Q: How does a small protein grip a site where positively charged arginine and lysine side chains lie among tryptophans, much of it on loops? The target is a DUF488 family protein from Actinomycetes, and the starting design is an 82-residue helical minibinder.

Target sequence: MSTPKERNAEDVTADPPVVVERVYDHPTEGDGLRLFVDRLWPRGLRRDAFHFDDWAKDLAPSTELRHWYSHDVAAFSEFRERYVHELDSPTGRKAVARVQELAQGRPIVLLTATKDVSHSHAEVLAEYMLDRL

Starting binder sequence: NLSKEELLKKGLKEFEEDLENIMENIPEKYRTDAIADAAFSLAFGYGLLDEFAEVLAKEEWKEKYPEGVLELYKKRVKEFRQ

Co-folded model of the target and the binder:
Amino acid sequence: MSTPKERNAEDVTADPPVVVERVYDHPTEGDGLRLFVDRLWPRGLRRDAFHFDDWAKDLAPSTELRHWYSHDVAAFSEFRERYVHELDSPTGRKAVARVQELAQGRPIVLLTATKDVSHSHAEVLAEYMLDRL
Amino acid sequence: NLSKEELLKKGLKEFEEDLENIMENIPEKYRTDAIADAAFSLAFGYGLLDEFAEVLAKEEWKEKYPEGVLELYKKRVKEFRQ
């Protein structure tokens, strides 16, 4: 059985330029720009529970889309299309450009309270931003 | 099962809880916008957009939230209906 390949210094991957974390899973440190990307403040969450540099509510799905999706995994493919459409609007593109400028080439950490990150708006947003880098 | 009035009371109670949480935990610069979003999300979900506006305009409610919230709420309703 072969041993796992050891990482070398040149193969030390910088963290991906955009990653997603849950507000409940991480302490208040990190090297990147930390953006809270939910539209609403999570109920029961204290102000000192996590650190963010900016609350980028303008990147979150519209209230209408969020209510429509309701985290129905079967609807995720359609949710992705509709949310990307919102991000492609003039308002959405301006919001993305603002946070990319704020980041100044640093990694971006998208923070969400969503339980199922893999079917969340934050995951879609991360993919969207990575495609535009 | 619930009447319109009962739904409104329920939604406003949830809004009060969200409002208290925001006022206690969120930096001041985000509060007005966050509160307006919370109100809109609840009112939208209950189908009570106009009823929320009427209640929030009452003096006893205006004392509970920062200046500017009702204007932002109404703006969100207007934008949704366009």

A: It has to suit both charged and greasy surface, while offering partners to any polar groups it shields from water. Every structure and binding effect here, however plausible, is a prediction and not a measurement. Each design is compared with the template, meaning the best binder so far.

Q: Binder E14, in helix 1, forms a salt bridge with target R43. Is binding better after E14Y, or not?

A: It is predicted to be far worse, and no reliable bound arrangement emerges. Tyrosine removes a negative charge beside the arginine and adds a bulky ring. Either could matter, so the salt bridge alone need not be the explanation.

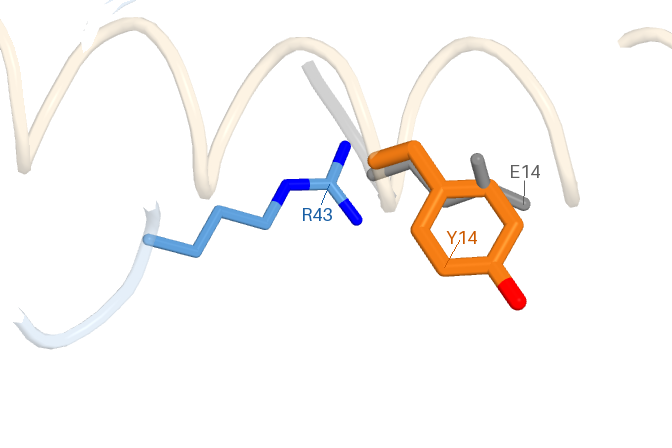
E14Y is shown with target R43, with the old side chain in gray, the new one in orange and the target residue in blue. Throughout, dashed lines are the polar contacts of just the one model drawn; the text follows the consensus of the predictions, so the two can differ.

Q: In helix 2, binder D37 rests against target R39 and pairs with K57, while binder L42 grazes target R43. Does the D37P+L42Q design still hold onto the target as well as before?

A: No, it is expected to hold on far less well, and its placement is uncertain. Proline removes the charge and tends to disrupt helices, which makes it a plausible cause, but its effect cannot be separated from that of L42Q.

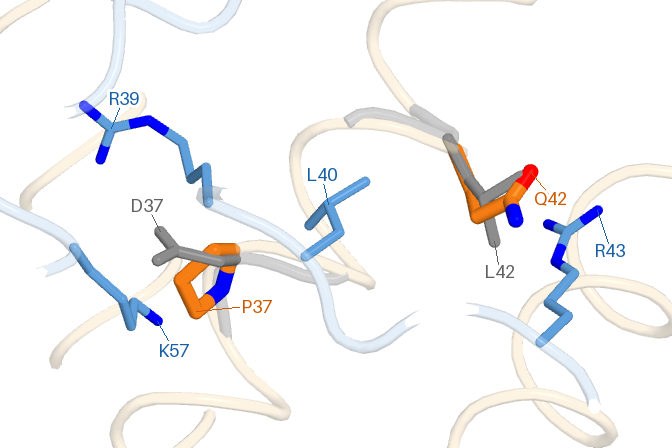
D37P+L42Q is laid onto the template's pose, with target R39, L40, R43 and K57.

Q: Binder F44, also in helix 2, lies against T63, E64 and H67 on a target helix. Could F44W give the binder a tighter hold?

A: No, the computed hold is much looser, with no dependable picture of the complex. The larger double ring may not fit the space that phenylalanine occupies.

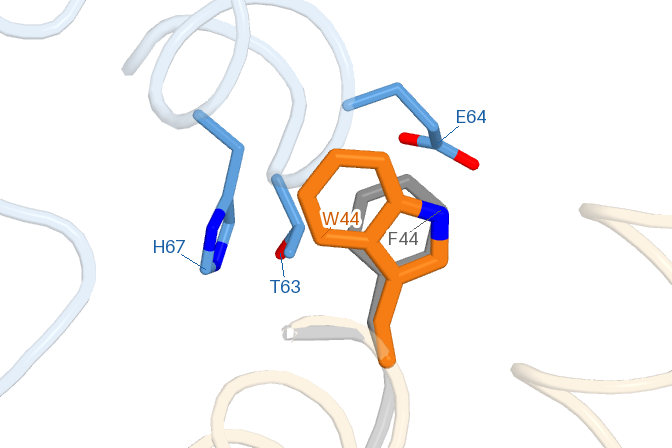
F44W is overlaid on the template's pose beside target T63, E64 and H67.

Q: Binder D33, in helix 2, meets target K57 through a salt bridge and a hydrogen bond from its own backbone. What is the expected outcome of D33E relative to the template?

A: Binding is likely impaired. E33 still touches K57 but makes neither polar link. Elsewhere, binder E14 loses its bridge to target R43, and binder N25 trades packing against target R47 for a hydrogen bond between their backbones. Since the charge is unchanged, the extra carbon probably puts the acid group out of position.

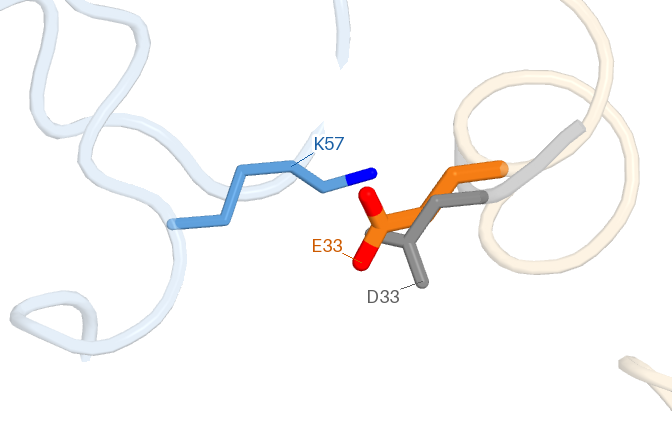
D33E is shown with target K57.

Q: How does D37G affect binding strength, given that binder aspartate's contacts with target R39 and K57?

A: Predicted strength decreases sharply, and the binder cannot be placed with confidence. This time position 37 changes alone, so the aspartate appears important in itself. Glycine offers no charge to the basic residues and may also loosen helix 2.

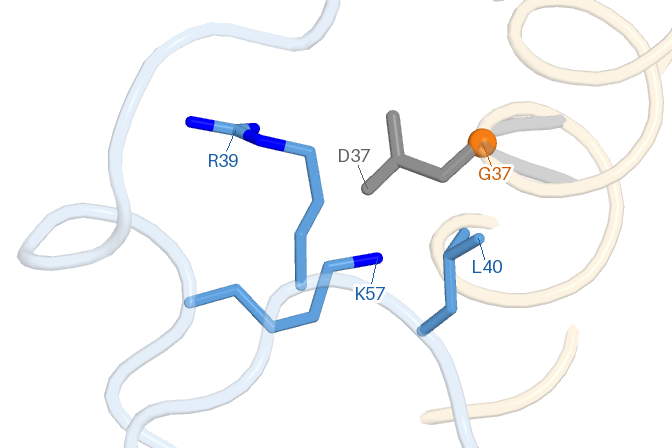
D37G is laid onto the template's pose near target R39, L40 and K57.

Q: Binder N21, in helix 1, hydrogen-bonds to the backbone of target P42, and binder A38, in helix 2, just brushes target L40. Is binding better after N21Q+A38Y, or not?

A: Better, yes, by prediction, and this design becomes the template. Q21 reaches the backbones of target P42 and G44 and leans on R43. Y38 covers target L40 and W41 and hydrogen-bonds to the W41 backbone. Binder Y30 also gains a bond to the backbone of target W55, although the bridge from binder E14 to target R43 is lost. Both larger side chains seem to fit the target loop more closely, but neither can take the credit alone.

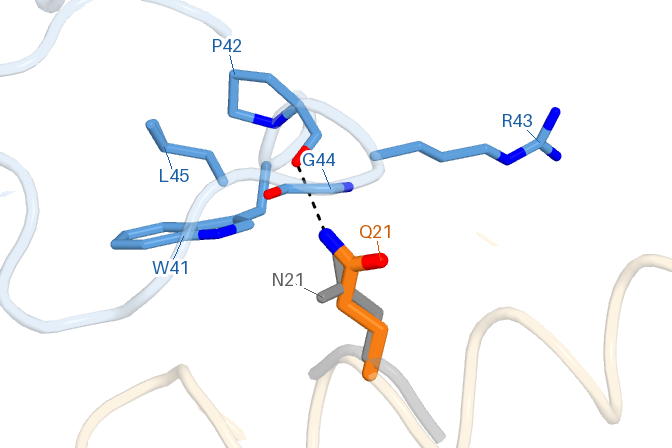
N21Q is shown with target W41, P42, R43, G44 and L45.

Q: Binder N25, at the end of helix 1, touches target R46 and bonds to the backbone of R47. Does the N25R design hold on as well as the template?

A: No, its modelled hold is far weaker, with no trustworthy bound position. A long, positive side chain beside two target arginines probably brings repulsion and crowding.

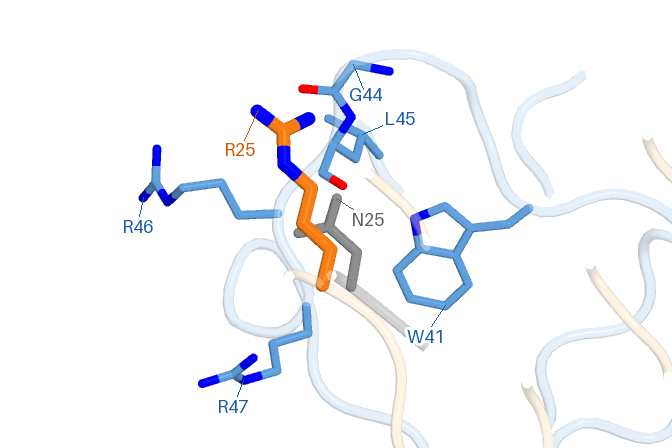
N25R is shown with target W41, G44, L45, R46 and R47.

Q: Binder G45, in helix 2, makes only glancing contact with target H67. Could G45E tighten the hold?

A: No, a looser hold is predicted. E45 does press against H67, but binder S41 loses a hydrogen bond to that same histidine. The added contact may come at the expense of a more useful one.

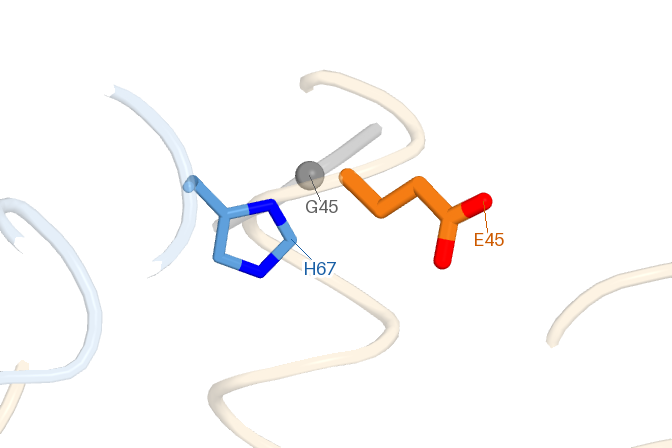
G45E is shown with target H67.

Q: Binder D33 pairs with target K57, and binder F80, in helix 5, lies against target E64. What is expected of D33R+F80H relative to the template?

A: Binding is likely much impaired, and no clear docking emerges. Arginine puts a positive charge next to the lysine, while histidine offers a smaller, more polar ring for packing. The charge reversal is a reasonable suspect, though both replacements may contribute.

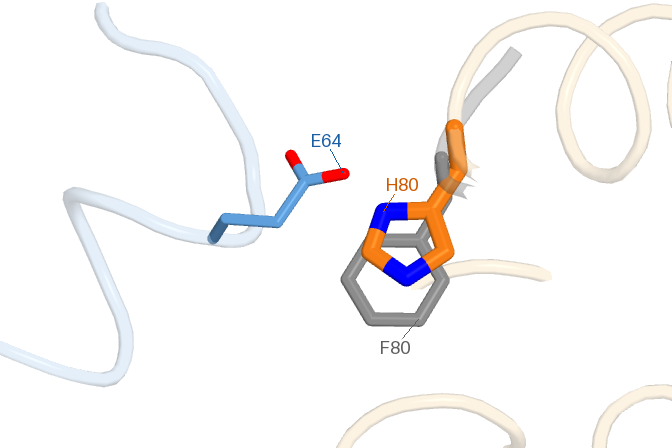
F80H is shown with target E64.

Q: Binder Q21 bonds to the backbones of target P42 and G44 and touches R43, while binder D37 now bridges to both target R39 and K57. What is the impact of Q21E+D37N?

A: Computed binding strength decreases greatly, leaving the new contacts uncertain. Charged glutamate cannot donate hydrogen bonds as glutamine can, and asparagine cannot form salt bridges. The net charge stays the same, which suggests that placement matters, but the two effects are not separated.

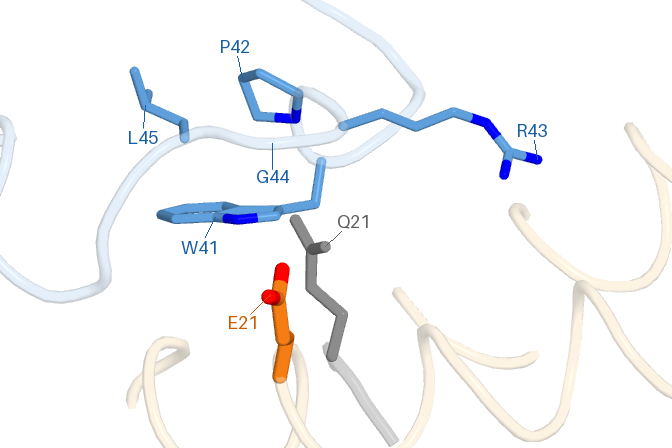
Q21E is shown with target W41, P42, R43, G44 and L45.

Q: With binder D33 paired to target K57, and binder F44 on target T63, E64 and H67, is binding better after D33Q+F44I, or not?

A: It is predicted to be worse, and the binder sits differently. Q33 now touches target R43, and I44 meets target W41 and W55. Removing a charge and a flat ring together may undermine the original arrangement, and the alternative apparently does not make up for it.

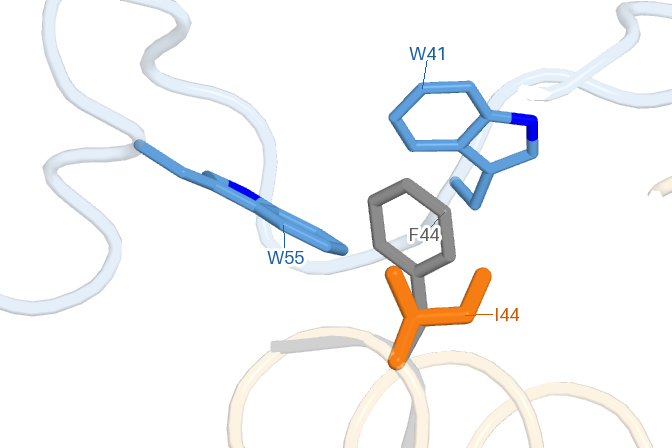
F44I is shown with target W41 and W55, with the old binder laid onto the new pose.

Q: Binder I26, in the loop after helix 1, nestles against target W41 and W55. Does the I26K design hold on as well as before?

A: No, it is expected to hold on far less well, and no convincing complex appears. Lysine probably brings a charge that needs water into a spot where a branched, greasy side chain covers two tryptophans.

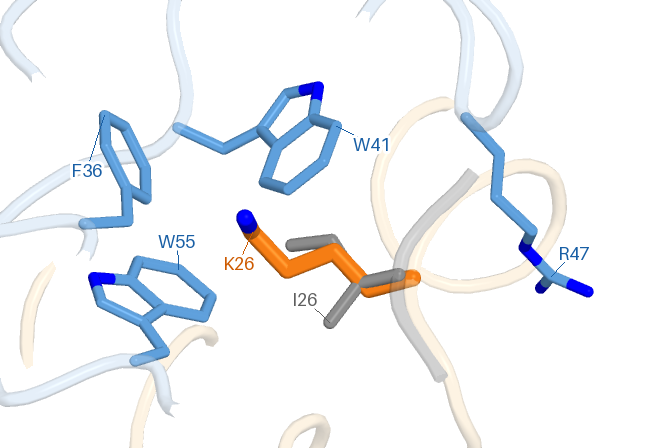
I26K is overlaid on the template's pose with target F36, W41, R47 and W55.

Q: Could D33Y, replacing the binder aspartate that bridges and hydrogen-bonds to target K57, give a tighter hold?

A: No, the modelled hold is far looser, and the binder's position is unresolved. Tyrosine is bulky and cannot supply the salt bridge. Taken with D33E, this suggests that the position needs both a negative charge and a short reach.

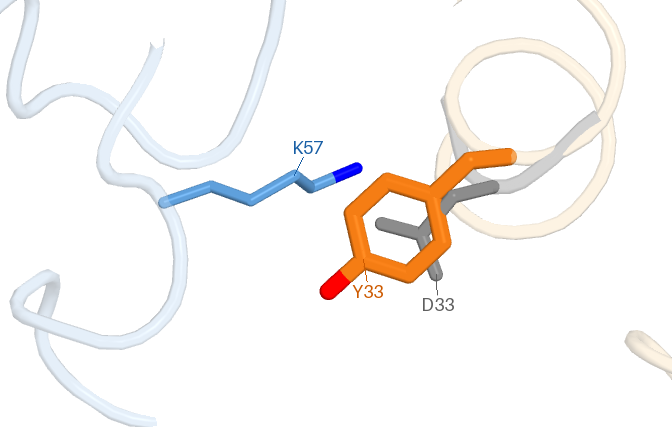
D33Y is shown with target K57.

Q: Binder I22, in helix 1, has no consistent contact with the target. What is the expected outcome of I22L?

A: Binding is likely improved, so I22L joins N21Q+A38Y in the template. L22 only skims target W41, but binder P27 gains contact with W41, and binder N25 with target L45. Meanwhile binder Q21 loses its bond to target P42 and its contact with R43, and binder I26 parts from target W55. The new side-chain shape may subtly reseat the helix and loop, though these mixed changes do not clearly explain the gain.

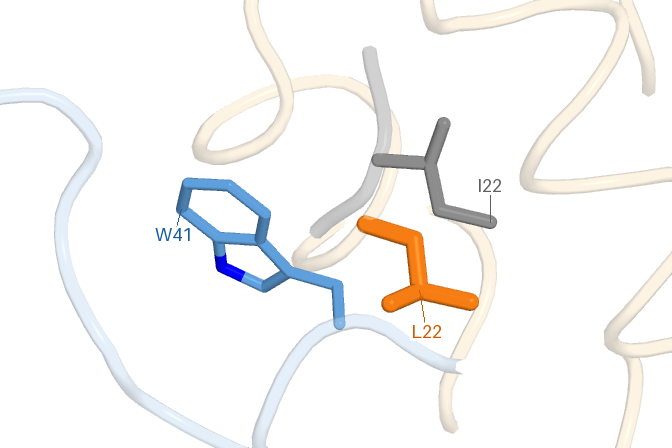
I22L is shown with target W41.

Q: Binder N25 now touches target W41, L45 and R46, and its backbone bonds to that of R47. How does N25L affect binding strength?

A: Predicted strength decreases. L25 lies against target W41, G44 and R46, but the hydrogen bond to R47 is gone. Leucine has the same backbone groups, so it may be shifting the local fit. Together with N25R, this points to a preference for a compact, neutral, polar side chain.

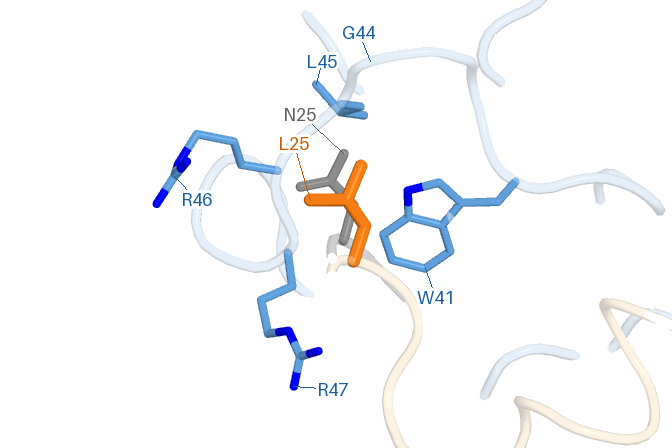
N25L is shown with target W41, G44, L45, R46 and R47.

Q: Binder F40, in helix 2, rests on target T63. Is binding better after F40Y, or not?

A: Better, yes, as computed, and the replacement is kept. Y40 retains the T63 contact and both touches and hydrogen-bonds to target E64. Binder I26 regains target W55, while binder N25 loses target L45. The likely benefit is a hydroxyl that reaches a polar partner while the ring keeps its packing.

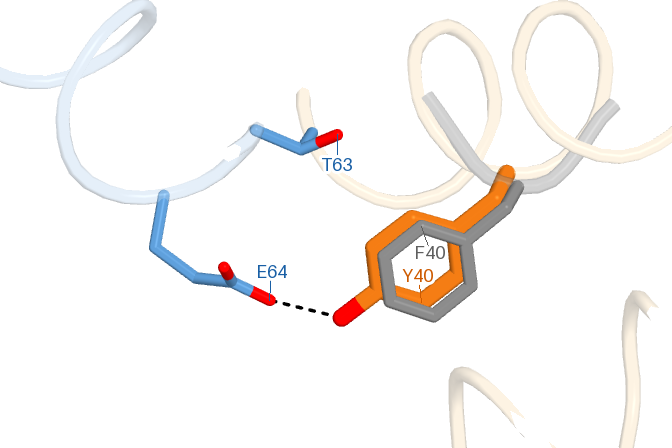
F40Y is shown with target T63 and E64.

Q: Which design is best overall?

A: It is N21Q+I22L+A38Y+F40Y, predicted to bind far better than the starting design, with a confidently modelled interface.

Final binder sequence: NLSKEELLKKGLKEFEEDLEQLMENIPEKYRTDAIADYAYSLAFGYGLLDEFAEVLAKEEWKEKYPEGVLELYKKRVKEFRQ

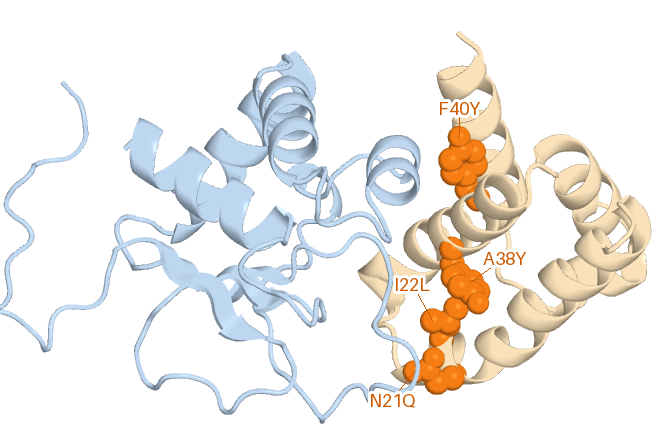
The whole final complex shows the target in pale blue and the binder in pale orange, with the side chains of N21Q+I22L+A38Y+F40Y as orange spheres.

Q: What does this target want from a binder?

A: The predictions favor acids placed precisely against its basic residues: binder D18 at target R43, D33 at K57, and D37 at both R39 and K57. They favor greasy and aromatic cover for target W41, F52 and W55, supplied by binder L22, I26, P27, Y30 and A34, with the compact binder N25 bonding to target R47.

Along the target helix carrying T63, E64, R66 and H67, they favor rings at binder positions 40, 44 and 80, with hydrogen bonds from Y40 and the small S41. Binder Q21 and Y38 are favored as a pair, though neither is among the final design's main contacts, so their lasting role is unclear.

The predictions argue against lengthening or neutralizing binder D33, removing D37, and putting positive charge at binder positions 25 or 26. They also disfavor leucine at 25, tyrosine at 14, tryptophan at 44 and glutamate at 45. Added bulk fares best where it brings a hydrogen bond and leaves the central charge pairs and tryptophan cover in place.